# Mutating a minibinder against an SRPBCC domain-containing protein

The target is an SRPBCC domain-containing protein from Actinomycetes.

Target sequence: MNRLDTEIAIPAPRERVWSVLTDFAAYPQWSPTIRSIDGDLTVGARLNVRIVGPGGRAVPAHPTVVALEPGHLLRWDAVLFHPRLLSGLHEFRLVDDESGGTRVIQSDTYTGLLATPLRRLLTANEPLMRQQNMTLRERVAATVRTAD

Starting binder sequence: FLFALFRGDPDRADRFVDQLRELVEEAGDNSEELVRRLEELVRGYDDPLYVAALRGFLRIVRFTLFFDPDFTREEWLEVFRKYVEVYREESRR

This is the structural model for those sequences.
């Protein structure tokens, strides 16, 4: 089983970070890896996601929301081909830090028989997740200014 | 989809697997040729189950190449073996 973990500190309350993460319509404005994401934010809902790749083209994904704790946790699972071939479990976890900000932990867990032969491709996602963490922080800063 | 192939006609499914393995062995170091030959192979089948199995593998190939164009024949053969392994296991159930 392969797992990627990233973390970023964002100087804003969890509620503001959460509002950016869950505003699916705005993802094209800030996420370098998600061209679009549509669907209901409810456990069991199947989302329609278009993932940006090299050259700006996108591929579809249809993850299911498997865990939701408002302000704290969003987790979804995408069967990429067949459950025994490859699945990706993606998670955003938000934790208060001591300075009134938020620590965002973004992770991917890959399972299935293709996780090993595709390991190089899957681990290449880590710098993209780190890039998205940075743009999330920038987006949150922008929305804090407009909300005030 | 591959699951149904082995339940219906296991000899034909085995020949299909052998044909696909040979294609990967011959074309696997040239990703453009691999995709082109897979697309041609899809057009050569009219049985929807075989078309679906080929499109399933082609989808994995295209997904992989979209993010990493430098896959080798040996890497494709490993991907292929895992693809077939799932469906052979499913057909025994």
């Amino acid at each position: 089983m392969n797992r990627l973990d990233t973390e970023i500190a964002i100087p804003a309350p969890r509620e503001r970070v959460w509002s950016v993460l869950t505003d699916f319509a705005a993802y094209p404005q800030w996420s370098p890896t998600i061209r679009s994401i549509d669907g209901d934010l409810t456990v069991g809902a199947r989302l329609n996601v278009r993932i940006v790749g090299p050259g700006g083209r996108a591929v579809p994904a249809h993850p299911t929301v498997v865990a939701l704790e408002p302000g704290h946790l969003l987790r979804w699972d995408a069967v990429l081909f067949h459950p025994r071939l490859l699945s990706g479990l993606h998670e955003f976890r938000l934790v208060d830090d001591e300075s009134g900000g938020t620590r965002v932990i973004q992770s991917d867990t890959y399972t299935g028989l293709l996780a090993t032969p595709l390991r190089r491709l899957l681990t290449a996602n880590e710098p993209l997740m780190r890039q998205q963490n940075m743009t999330l922080r920038e987006r949150v800063a922008a929305t804090v200014r407009t909300a005030d | 989809f591959l699951f149904a192939l082995f339940r219906g006609d296991p000899d034909r499914a085995d020949r299909f697997v052998d044909q696909l393995r040979e294609l990967v062995e011959e074309a696997g170091d040239n990703s453009e040729e691999l995709v082109r030959r897979l697309e041609e192979l899809v057009r050569g089948y009219d049985d929807p189950l075989y078309v679906a199995a080929l499109r399933g593998f082609l989808r994995i190939v295209r997904f992989t190449l979209f993010f990493d164009p430098d896959f080798t024949r040996e890497e494709w053969l490993e991907v292929f073996r895992k693809y077939v392994e799932v469906y052979r296991e499913e057909s025994r159930r």

All structures and binding effects here are computed predictions, not experimental measurements.

## Step 1: Phe1 to Met, Arg55 to Lys, Val84 to Ala

These mutations are computed to tighten binding, and the variant becomes the baseline. Met1 grazes target His82, while binder positions 55 and 84 make no lasting target contact before or after. Binder Phe3 now rests against target His82 and Leu85. That added hydrophobic contact may help, but no single mutation can be credited.

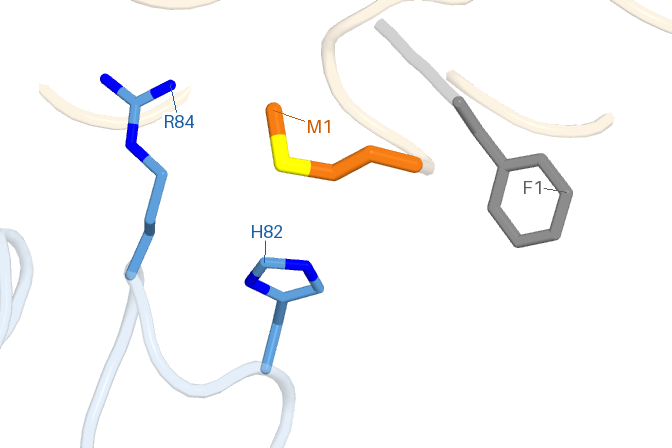
Phe1 to Met near target His82 and Arg84, with the old side chain gray, the new one orange and target residues blue. The close-ups each come from a single predicted structure, whose polar contacts are dashed; the discussion ignores those that don't recur across predictions.

## Step 2: Leu2 to Val, Phe63 to Asp, Phe66 to Met, Val86 to Ile

This variant is predicted to bind more weakly than the baseline. On the binder's third helix, Asp63 loses target Leu80 and sets a charge beside target Phe81, while Met66 keeps target Val59 but loses Pro54 and Arg57. Removing both rings probably outweighs the wider reach of binder Ile86.

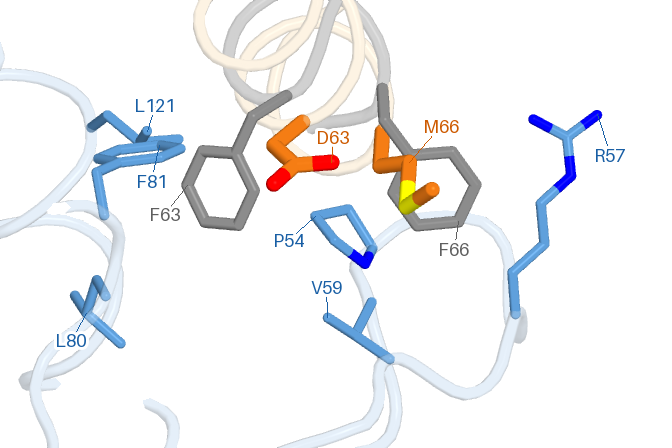
Phe66 to Met and Phe63 to Asp, with target Pro54, Val59, Leu80 and Phe81.

## Step 3: Ile60 to Lys, Phe66 to Met, Asp68 to Glu

Next to the baseline, this variant is predicted to bind far worse, and it cannot be placed reliably on the target. Binder Ile60 normally lies against target Phe81 and Leu114, where burying a lysine would be costly. Losing the binder's Phe66 ring may compound the damage.

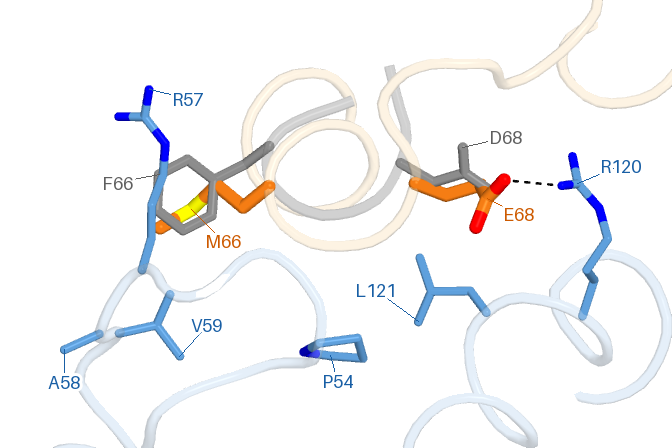
Phe66 to Met and Asp68 to Glu, with target Pro54, Val59 and Arg120.

## Step 4: Arg59 to Lys, Phe63 to Val, Lys82 to Ile

Modelled recognition of the target is poorer. Binder Ile82 adds contact with target Leu114, but the smaller Val63 no longer reaches target Leu80. Binder Phe66 also leaves target Arg57 and Val59, suggesting a looser fit along the third helix.

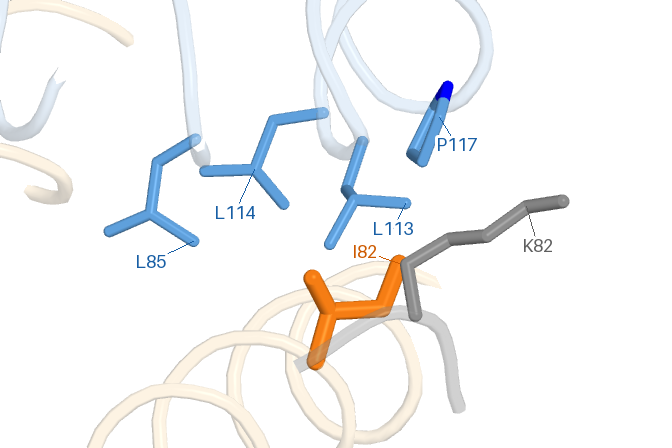
Lys82 to Ile, with target Leu113, Leu114 and Pro117.

## Step 5: Leu2 to Asp, Val79 to Lys, Lys82 to Leu, Tyr83 to Phe

This combination is predicted to be highly detrimental to binding, and no dependable complex emerges. In the baseline, Val79 of the binder's fourth helix sits against target Pro117 and Leu118. Those side chains offer nothing to neutralize a lysine, making it a plausible cause.

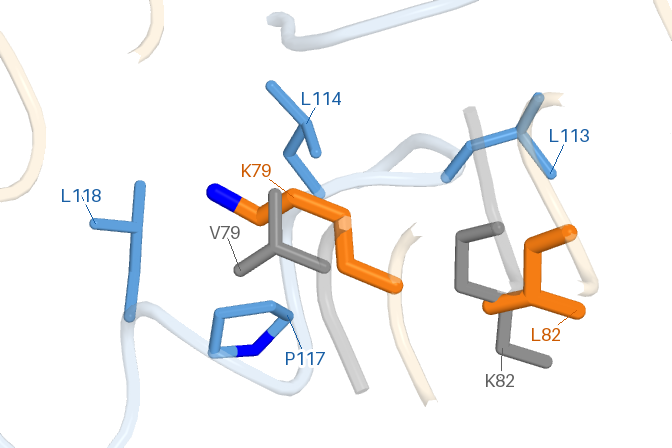
Val79 to Lys and Lys82 to Leu, with target Leu113, Pro117 and Leu118.

## Step 6: Arg59 to Ile, Phe66 to Asp, Glu75 to Trp, Val79 to Leu

These substitutions greatly reduce predicted affinity, leaving the binding mode uncertain. Asp66 puts a charge where a ring covered target Pro54 and Val59, and Trp75 cannot reproduce the salt bridge to target Arg120. Either could be responsible.

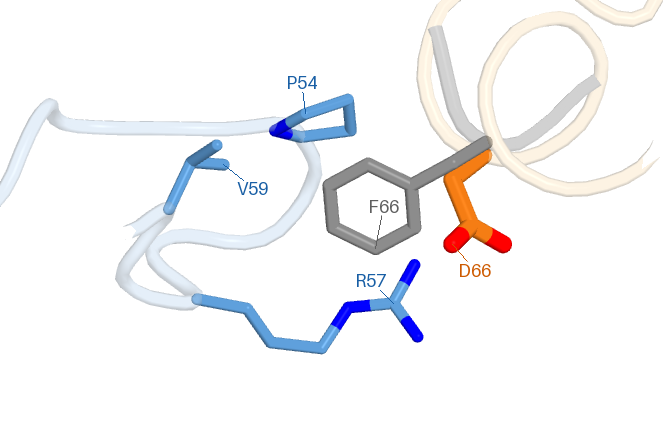
Phe66 to Asp overlaid on the earlier pose, with target Pro54, Arg57 and Val59.

## Step 7: Phe3 to Leu, Asp68 to Pro, Glu90 to Gln

Binding is computed to be weaker. Leu3 keeps the ring's target partners, His82, Arg84 and Leu85. However, Pro68 gives up the salt bridge to target Arg120, and Gln90 the one to target Arg84. Proline also constrains its loop, which might explain why nearby binder Phe66 leaves target Pro54.

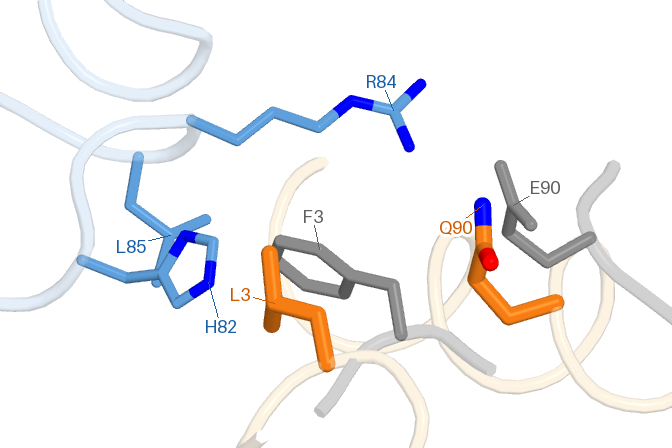
Phe3 to Leu and Glu90 to Gln, with target His82, Arg84 and Leu85.

## Step 8: Phe71 to Met, Glu75 to Ser, Val79 to Phe

This variant is expected to bind much more weakly than the baseline. Ser75 loses the salt bridge to target Arg120, and Met71 only brushes target Leu118. Phe79 spreads to target Leu85, Leu113 and Leu114, while binder Ile60 loses target Leu114. The ring may be crowding its neighbor.

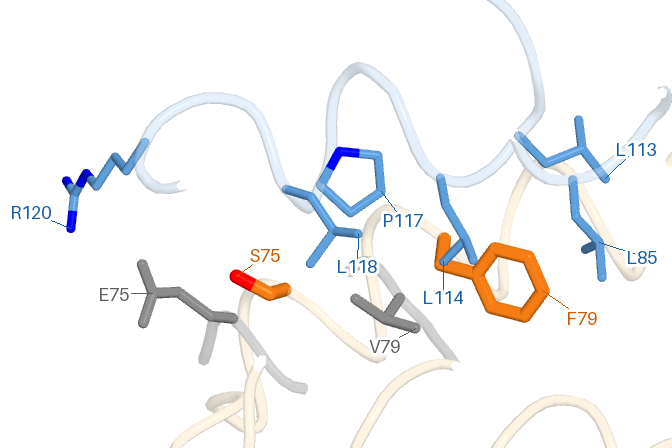
Val79 to Phe and Glu75 to Ser, with target Leu114, Pro117, Leu118 and Arg120.

## Step 9: Arg59 to Tyr, Phe66 to Ala, Glu75 to Tyr, Val79 to Leu

Relative to the baseline, predicted binding is far worse. Tyr59 gains a hydrogen bond to the backbone of target Pro60. That apparently cannot offset the other changes: Ala66 loses target Pro54, Leu79 trades target Pro117 for Leu114, and Tyr75 touches target Arg120 without pairing its charge.

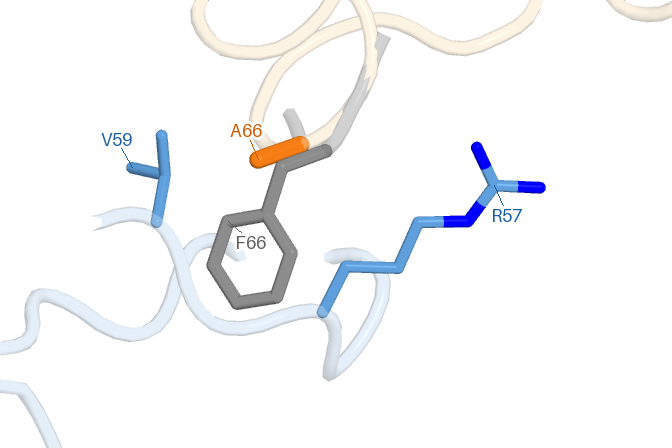
Phe66 to Ala, with target Arg57 and Val59.

## Step 10: Met1 to Glu, Ile60 to Met, Phe67 to Ala, Tyr83 to Phe

Recognition of the target is poorer in the model. Binder Phe67 spans target Pro54, Val59 and Leu121, whereas alanine reaches only Leu121. Met60 loses target Leu114, and Phe83 retains just a light touch on target Leu85. Thinner hydrophobic coverage is the likely cost.

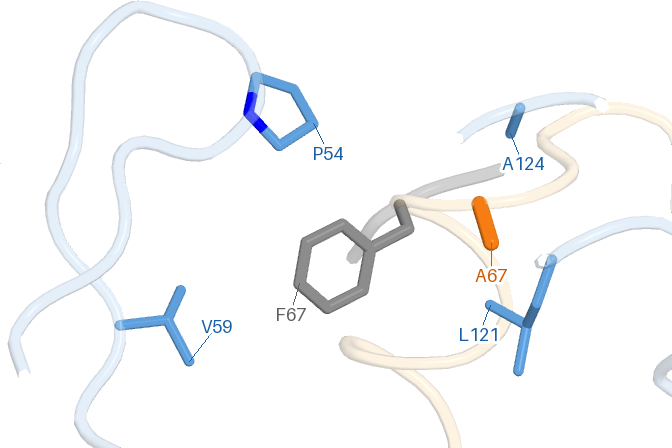
Phe67 to Ala, with target Pro54, Val59 and Leu121.

## Step 11: Phe71 to Trp, Val79 to Met, Lys82 to Ile, Tyr83 to Val

Together these mutations are predicted to harm binding severely. Trp71 gains target Pro117, but Met79 and Ile82 both lose it, and binder Ile60 and Phe66 shed contacts too. The new side chains are all hydrophobic, so shape probably matters here as much as chemistry.

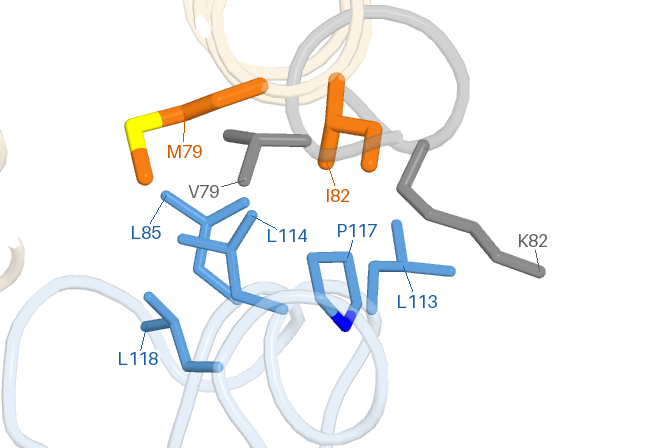
Lys82 to Ile and Val79 to Met, with target Leu113, Leu114, Pro117 and Leu118.

## Step 12: Phe66 to Tyr, Phe67 to His, Glu90 to Leu

These substitutions lower predicted affinity. Tyr66 forms a hydrogen bond to the backbone of target Arg57, but neither it nor His67 covers target Pro54 and Val59. More polar rings seem to suit this patch less well. Leu90 also forfeits the salt bridge to target Arg84.

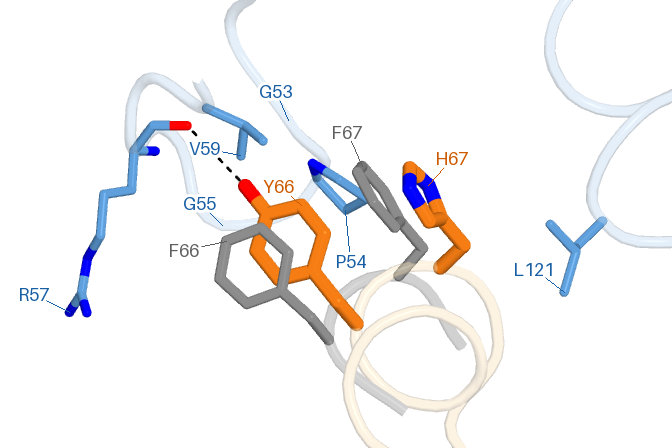
Phe66 to Tyr and Phe67 to His, with target Pro54, Arg57, Val59 and Leu121.

## Step 13: Ile60 to Tyr, Thr64 to Gln, Asp70 to Asn, Lys82 to His

Computed binding is much weaker. Tyr60 still meets target Phe81 and Leu114, and Gln64 meets target Leu118, but His82 of the binder loses target Pro117. Binder Phe66 and Phe71 also lose contacts, perhaps because the larger residues at 60 and 64 hold the surfaces apart.

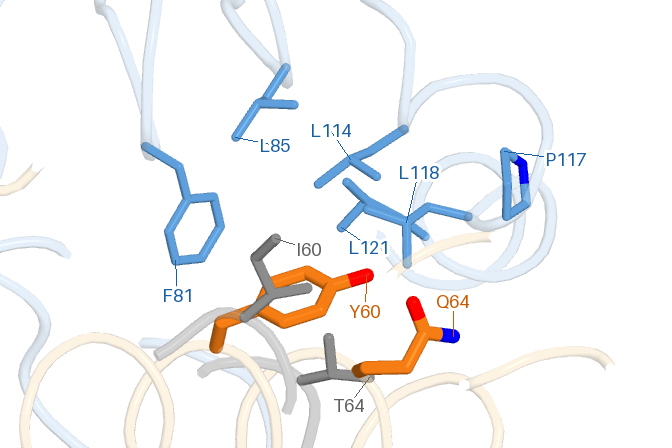
Ile60 to Tyr and Thr64 to Gln, with target Phe81, Leu114 and Leu118.

## Step 14: Arg59 to Glu, Asp68 to Gln, Phe80 to Leu, Glu90 to Gln

This variant is expected to bind more strongly, and it becomes the baseline. Gln68 exchanges a salt bridge for a hydrogen bond to target Arg120 and also lies against target Leu121. Binder Asp70 now forms its own salt bridge to that arginine, so the loop may gain hydrophobic contact without sacrificing charge pairing.

Binder Glu59 stays on target Phe81, binder Leu80 has no lasting target contact, and Gln90 gives up the salt bridge to target Arg84. Their individual contributions remain unresolved.

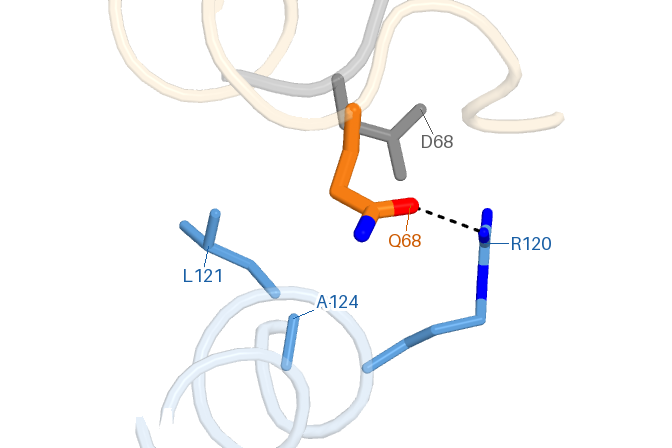
Asp68 to Gln, with target Arg120, Leu121 and Ala124.

## Step 15: Phe3 to Glu, Ile60 to Phe, Phe66 to Trp, Tyr83 to Ile

Compared with the new baseline, predicted binding is far worse, and the binder shifts position. Glu3 abandons target His82, Arg84 and Leu85. Trp66 moves off target Val59 toward Gly53 and Gly55, while binder Arg62 approaches the like-charged target Arg57. Extra bulk at binder positions 60 and 66 may drive the displacement.

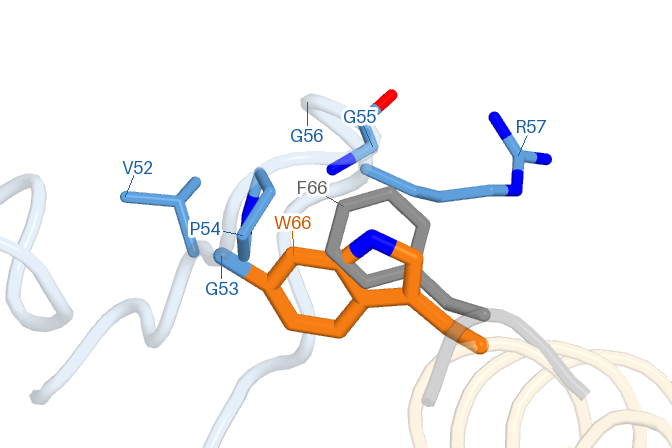
Phe66 to Trp, with target Gly53, Pro54, Gly55 and Arg57.

## Step 16: Asp11 to Gly, Thr64 to Ile, Gln68 to Asp

Modelled recognition is much poorer. Asp68 regains its salt bridge to target Arg120 but loses target Leu121, and binder Phe66 slips off target Pro54. Ile64 keeps target Leu118. The contacts hardly explain so large a drop, although Gly11, away from the interface, could destabilize the binder's first helix.

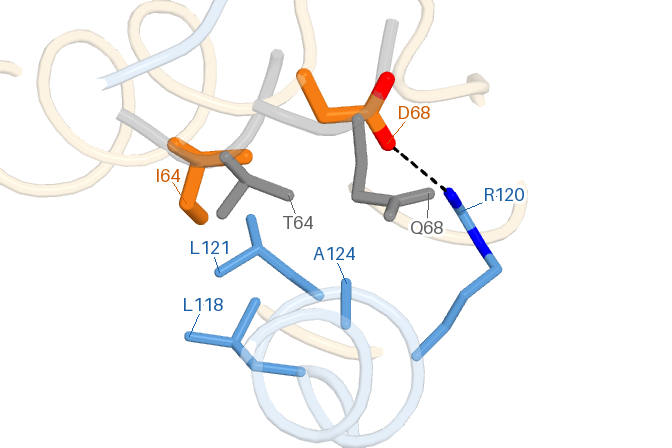
Gln68 to Asp and Thr64 to Ile, with target Leu118, Arg120 and Leu121.

## The resulting design

The best design comes from step 14 and retains the mutations of step 1. It is predicted to bind far better than the starting binder, with a confidently modelled interface.

Final binder sequence: MLFALFRGDPDRADRFVDQLRELVEEAGDNSEELVRRLEELVRGYDDPLYVAALKGFLEIVRFTLFFQPDFTREEWLEVLRKYAEVYREQSRR

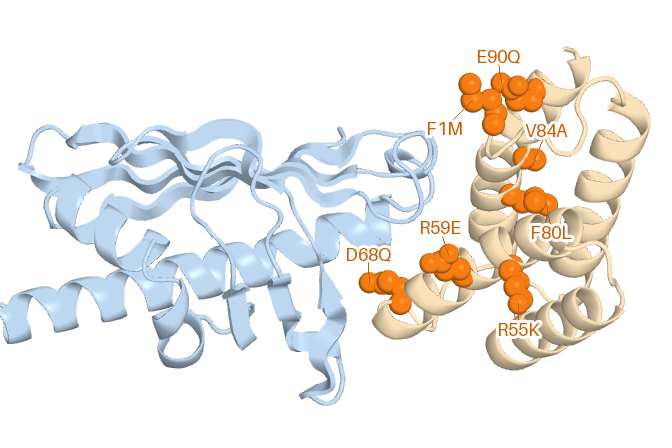
The final complex, with the target pale blue, the binder pale orange and side chains that differ from the start as orange spheres.

## What the target wants from a binder

Because every step combines mutations, preferences at single positions are inferences. The predictions favor a closely fitted hydrophobic face. On the binder's third helix, that means isoleucine at 60 and phenylalanine at 63 against the target's Phe81 region, a small threonine at 64 against target Leu118, and phenylalanines at 66 and 67 over target Pro54 and Val59.

Binder Phe71 and a compact Val79 cover target Leu118, with Val79 and Lys82 meeting target Pro117. Binder Phe3 and Tyr83 rest on target Leu85. Target Arg120 is best served by polar partners: acidic side chains at binder positions 70 and 75, and glutamine at 68, which also reaches target Leu121. The salt bridge to target Arg84 appears dispensable.

The predictions argue against placing charges on the hydrophobic face, replacing its central phenylalanines, enlarging binder positions 60 and 79, or removing the acid at 75. A new hydrogen bond or extra contact seems a poor trade when it disturbs that fit.